# A nanobody against an AsnC family transcriptional regulator

The starting design was a nanobody seated across a helix and a neighbouring strand of its target, an AsnC family transcriptional regulator from the Terrabacteria group. Every structure and verdict on binding here was predicted, not measured.

Target: MITAFVLIRARGDRIAALGEAIAELPQVAEVYSVTGPFDLVALLRLQDLEELDDAVTQGILALEGVERTETLLAFRAYPKKLLDQGFALGGE

Starting nanobody: QLQLVESGGGLVQAGGSLRLSCTASGSVSLMGWFRQGPGKEREFVAYIKVSNGRTYYADSVKGRFTISRDNAKNTLYLQMNSLKSEDTAVYYCAATTDGRDQERVWGKGTRVTVSS

Numbering runs sequentially along each chain. The nanobody's L30, F34, F44 and Y47 covered a helical patch formed by target T57, L61 and A62, while its residues 101 to 104 followed the target strand from E67 to E70. Each design below carried substitutions in the nanobody and was compared with the template, the best design up to that point.

## E103Y

E103 formed a salt bridge with target R9 and rested against R68. With tyrosine there, the design was far inferior by the score. No reliable pose emerged, perhaps because a bulky, neutral ring suited those two arginines poorly.

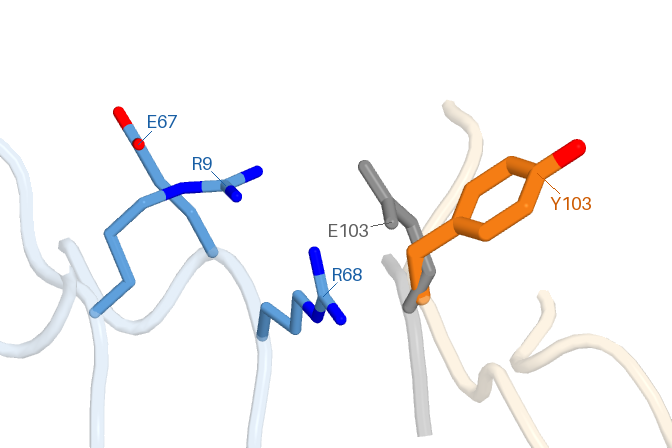
E103Y overlaid on the earlier pose near target R9, E67 and R68, with the old side chain gray, the new one orange and target residues blue. The close-ups each come from a single predicted structure, whose polar contacts are dashed; the description keeps to bonds found in a majority of the models.

## L30V

L30 lay against target T57 and L61. Valine proved far inferior, and the nanobody could not be placed with confidence. Although also hydrophobic, valine is shorter and probably could not reach across the patch.

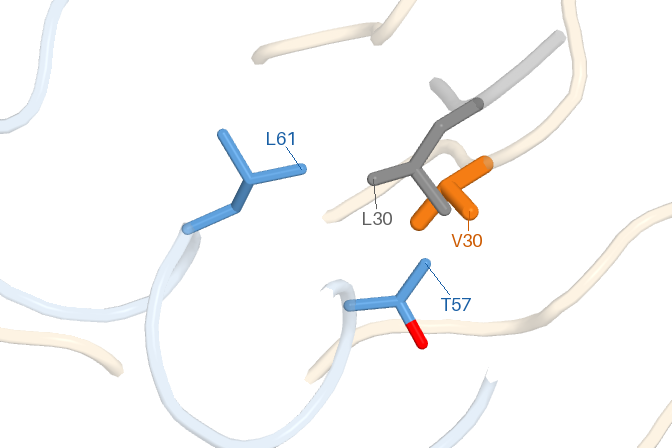
L30V beside target T57 and L61.

## E103D

Aspartate replaced the glutamate that met target R9 and R68, keeping its charge. This design scored as far inferior and had no dependable pose. In this template, charge alone was apparently insufficient without glutamate's length.

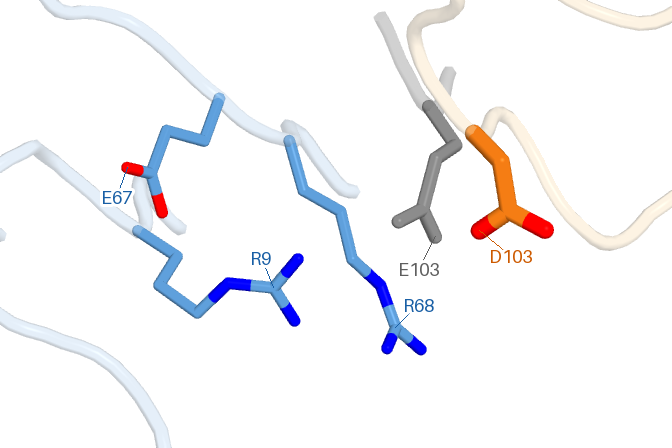
E103D overlaid on the earlier pose, with target R9, E67 and R68.

## R54K/D101T

R54 made salt bridges to target E50 and D54, while D101 paired with target R68 but sat near the like-charged E70. The double substitution was superior by the score and became the template. K54 kept both bridges, and T101 touched R68 and E70. Relief of repulsion is a plausible reason, although neither substitution was tested alone.

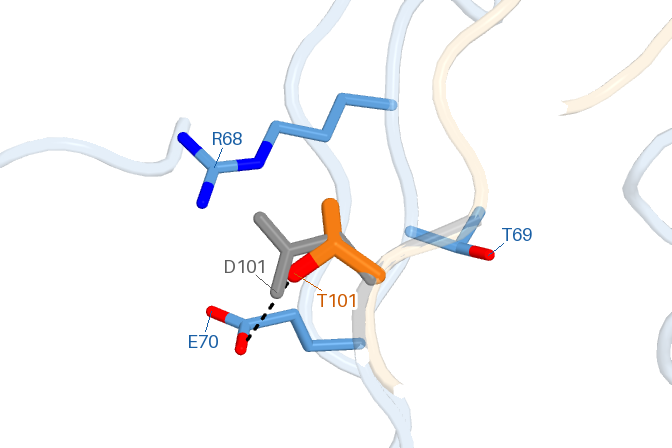
D101T with target R68, T69 and E70.

## Y47F

Y47 contacted target T57, L61 and A62 and hydrogen-bonded to the L61 backbone. Removing its hydroxyl gave a superior design, which was carried forward. F47 still covered L61 and A62, though that hydrogen bond was gone, as was one from nanobody R104 to the target V66 backbone. This largely nonpolar patch may prefer a plain ring.

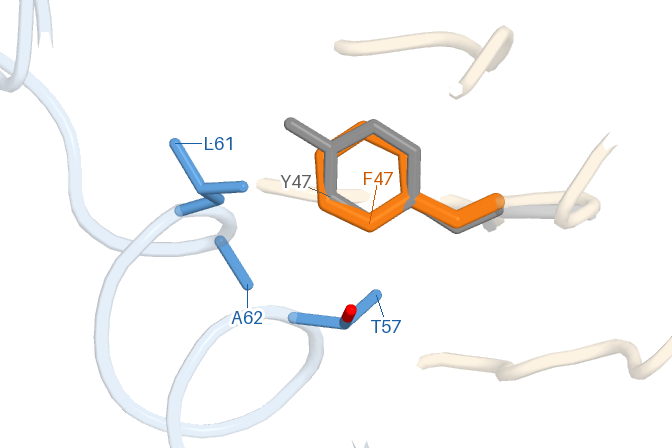
Y47F with target T57, L61 and A62.

## L30N

Here the leucine on target T57 and L61 became asparagine. By the score, the result was far inferior. Its pose was uncertain, suggesting that a polar amide could not stand in for leucine's hydrocarbon tip.

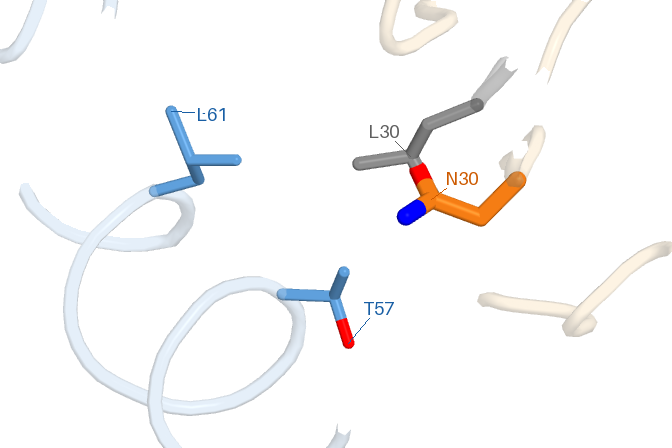
L30N beside target T57 and L61.

## Y56V

Y56 hydrogen-bonded to target D54 and leaned on D54, T57 and Q58. Valine made the design far inferior. It reached only Q58, and nanobody K49 lost its hydrogen bond to T57. The small side chain probably left too much of the helix uncovered.

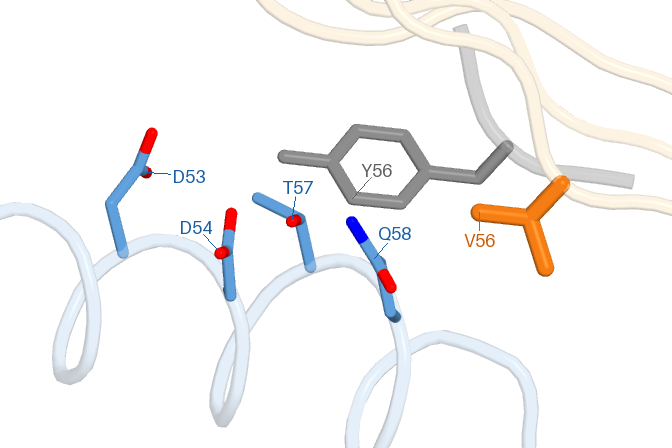
Y56V with target D53, D54, T57 and Q58.

## T96N

T96 only grazed target L61. The asparagine design was superior by the score and took over as the template. N96 also just brushed L61, and the hydrogen bond from nanobody K49 to target T57 disappeared, so the contacts did not explain the gain.

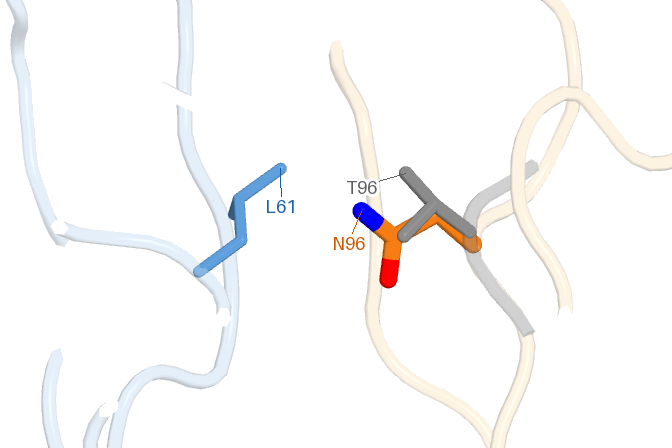
T96N near target L61.

## L30G

Glycine removed the side chain with which L30 met target T57 and L61. The design was far inferior, with no trustworthy pose. Together with valine and asparagine, this pointed to a need for both reach and hydrophobicity.

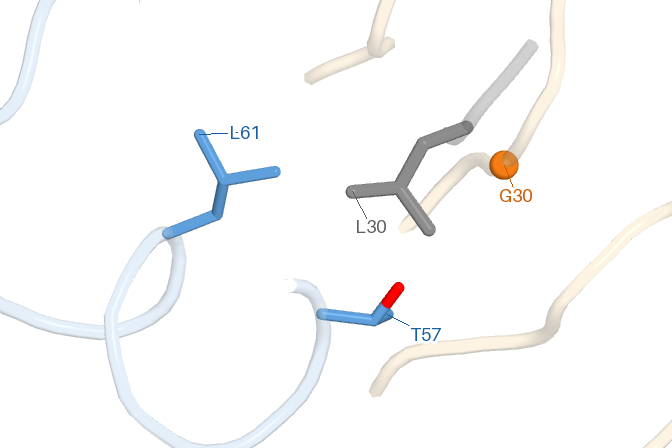
L30G beside target T57 and L61.

## N52G

N52 made only glancing contact with target D53. Glycine left the score about level, and the template was retained. G52 had no lasting contact with the target, so the asparagine had probably contributed little.

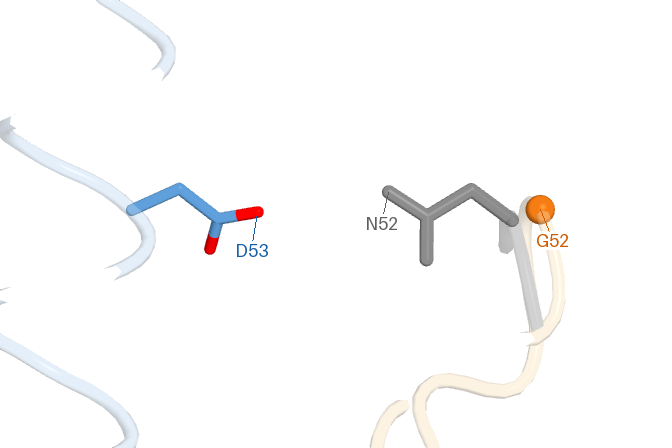
N52G near target D53.

## R100K/Q102R

In the template, R100 formed a salt bridge with target E70, and Q102 shared a backbone hydrogen bond with target T69. Changing both produced a far inferior design. K100 scarcely reached E70, while R102 kept the backbone bond and nanobody E103 regained contacts with target R9 and R68. Losing the E70 bridge may have hurt, as may adding a positive charge near target R68, but the effects could not be separated.

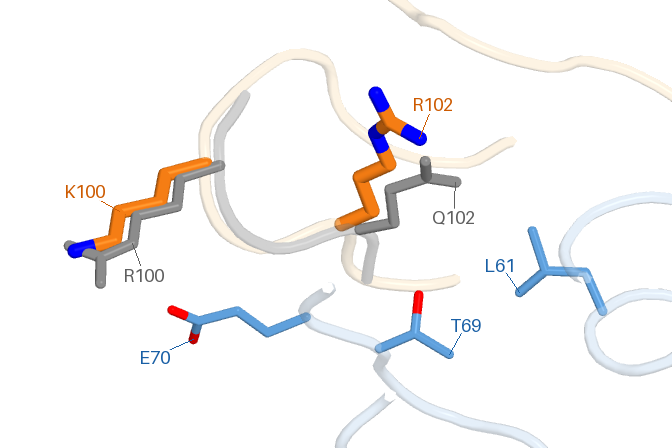
R100K/Q102R with target L61, T69 and E70.

## T101I

T101 now touched target R68 and hydrogen-bonded to E70. Isoleucine scored about the same and was not adopted. It lay against both residues without the hydrogen bond, suggesting that packing could serve about as well.

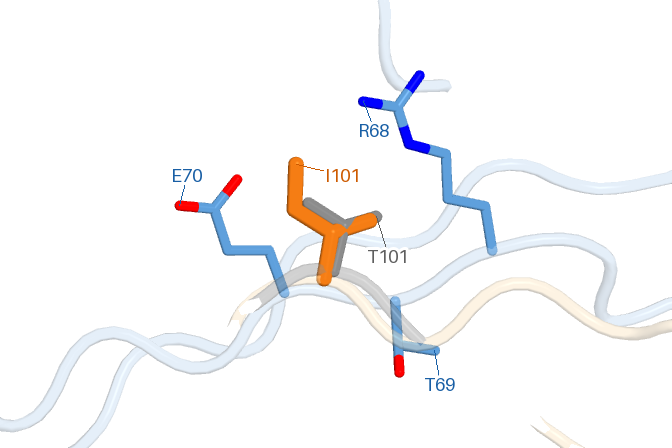
T101I with target R68, T69 and E70.

## R104K

R104 hydrogen-bonded to the target L61 backbone and lay along E67, pairing with it backbone to backbone. Lysine was far inferior by the score. It kept both bonds and added one to the target V66 backbone, while nanobody E103 bridged to target R9, but the packing on E67 was lost. Arginine's broad, flat end may have mattered beyond its charge.

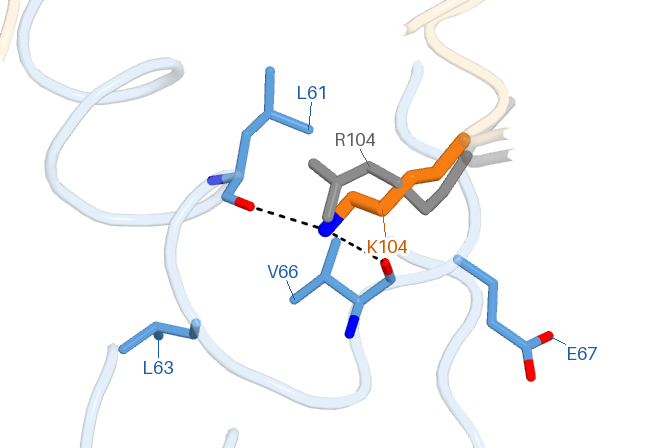
R104K with target L61, L63, V66 and E67.

## R104V

The same arginine, spanning target L61 and E67, was changed to valine. This design was also far inferior, and no convincing pose was found. Valine presumably lacked the length and hydrogen-bond donors to link helix and strand.

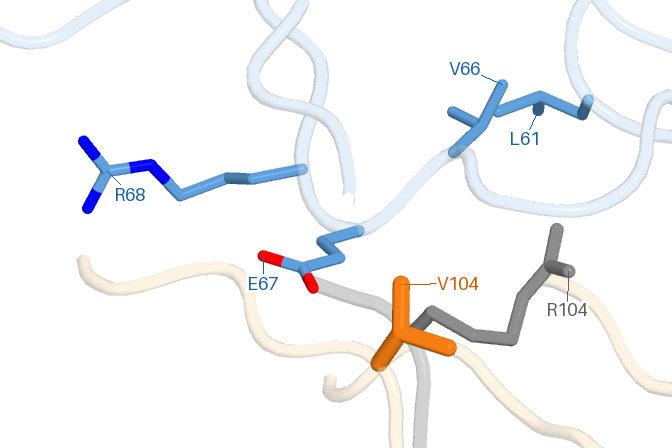
R104V overlaid on the earlier pose, with target L61, V66, E67 and R68.

## Q102Y

Q102 held target T69 through its backbone. With tyrosine, the design was inferior to the template. The backbone bond survived, and nanobody E103 picked up target R9 and R68, so the contacts offered no clear cause.

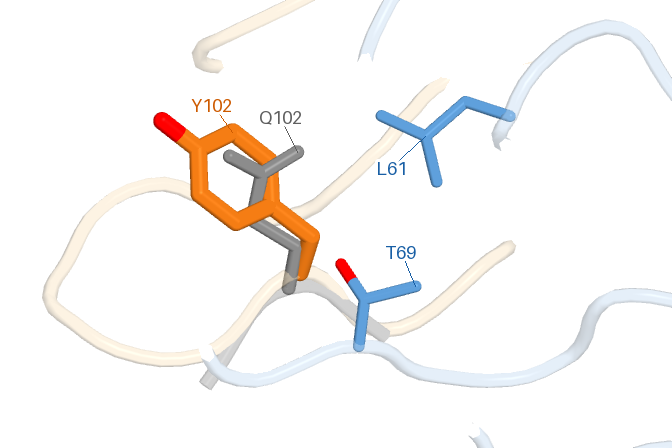
Q102Y with target L61 and T69.

## N96V

N96 sat at the very edge of contact with target L61. The score placed valine as inferior. Yet V96 packed against L61, and hydrogen bonds formed from nanobody K49 to target T57 and from nanobody Q102 to target T69. Since threonine also trailed asparagine, branching close to the backbone may fit poorly here.

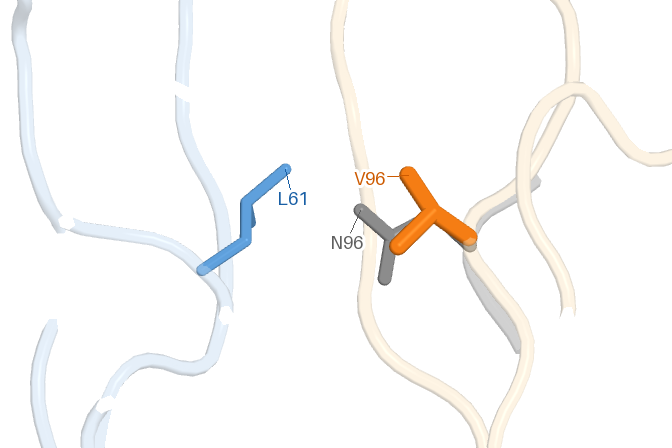
N96V near target L61.

## F47L

F47 covered target T57, L61 and A62 in this template. Leucine gave a far inferior design. It touched only A62, and nanobody L30 lost contact with T57. An aromatic ring was probably needed to span the patch.

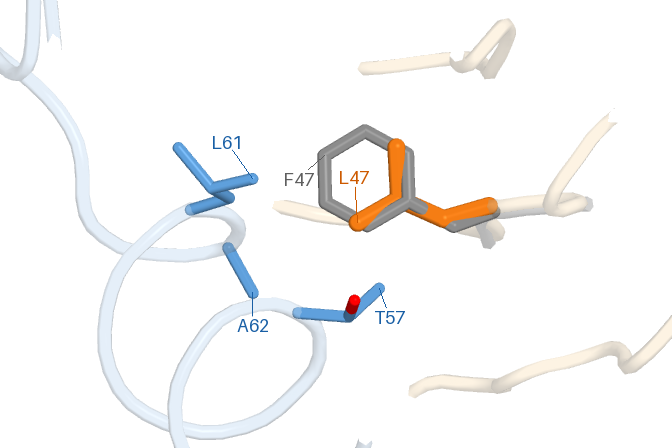
F47L with target T57, L61 and A62.

## R100P

R100 lay against target E70 in a salt bridge. Proline came out roughly even by the score, so the template stood. P100 only skimmed T69 and E70, while nanobody E103 settled against target R68. The bridge therefore seemed dispensable, which made its loss a weaker explanation for R100K/Q102R.

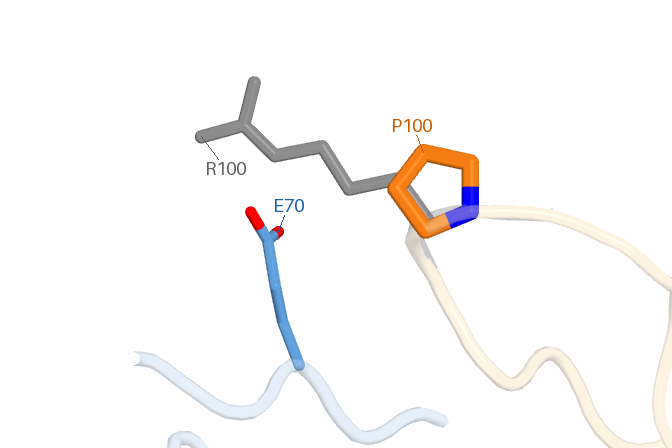
R100P near target E70.

## R54K/D101T/Y47F/T96N

The best design overall was the template established by T96N, which also carried Y47F, R54K and D101T. It was far superior to the start by the score, and its interface was predicted with confidence.

Final nanobody: QLQLVESGGGLVQAGGSLRLSCTASGSVSLMGWFRQGPGKEREFVAFIKVSNGKTYYADSVKGRFTISRDNAKNTLYLQMNSLKSEDTAVYYCAANTDGRTQERVWGKGTRVTVSS

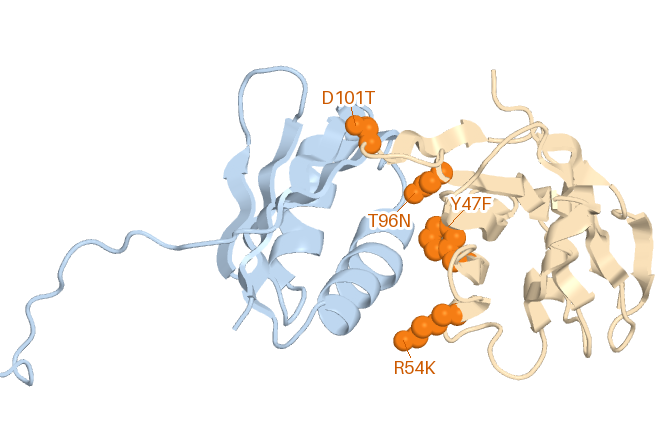
The final complex, with the target pale blue, the nanobody pale orange and the side chains changed from the start as orange spheres.

## What this target wants

The predictions favored hydrophobic cover over target T57, L61 and A62, supplied by leucine at nanobody position 30 and an aromatic ring, preferably phenylalanine, at 47. They also favored tyrosine at 56 along the helix and arginine at 104 between helix and strand. Nanobody K49 and K54 complemented target D53 and D54.

Elsewhere on the nanobody, the models preferred asparagine at 96, glutamine at 102 and possibly a neutral residue at 101, facing target E70. Glutamate at 103 mattered in the starting design, although its contacts were absent from the final interface. Positions 52 and 100 tolerated glycine and proline, respectively.

The predictions argued against shrinking the side chain at 30, giving up the rings at 47 and 56, or assuming that a matching charge could replace E103 or R104. Extra hydrogen bonds alone were no guide to better predicted binding.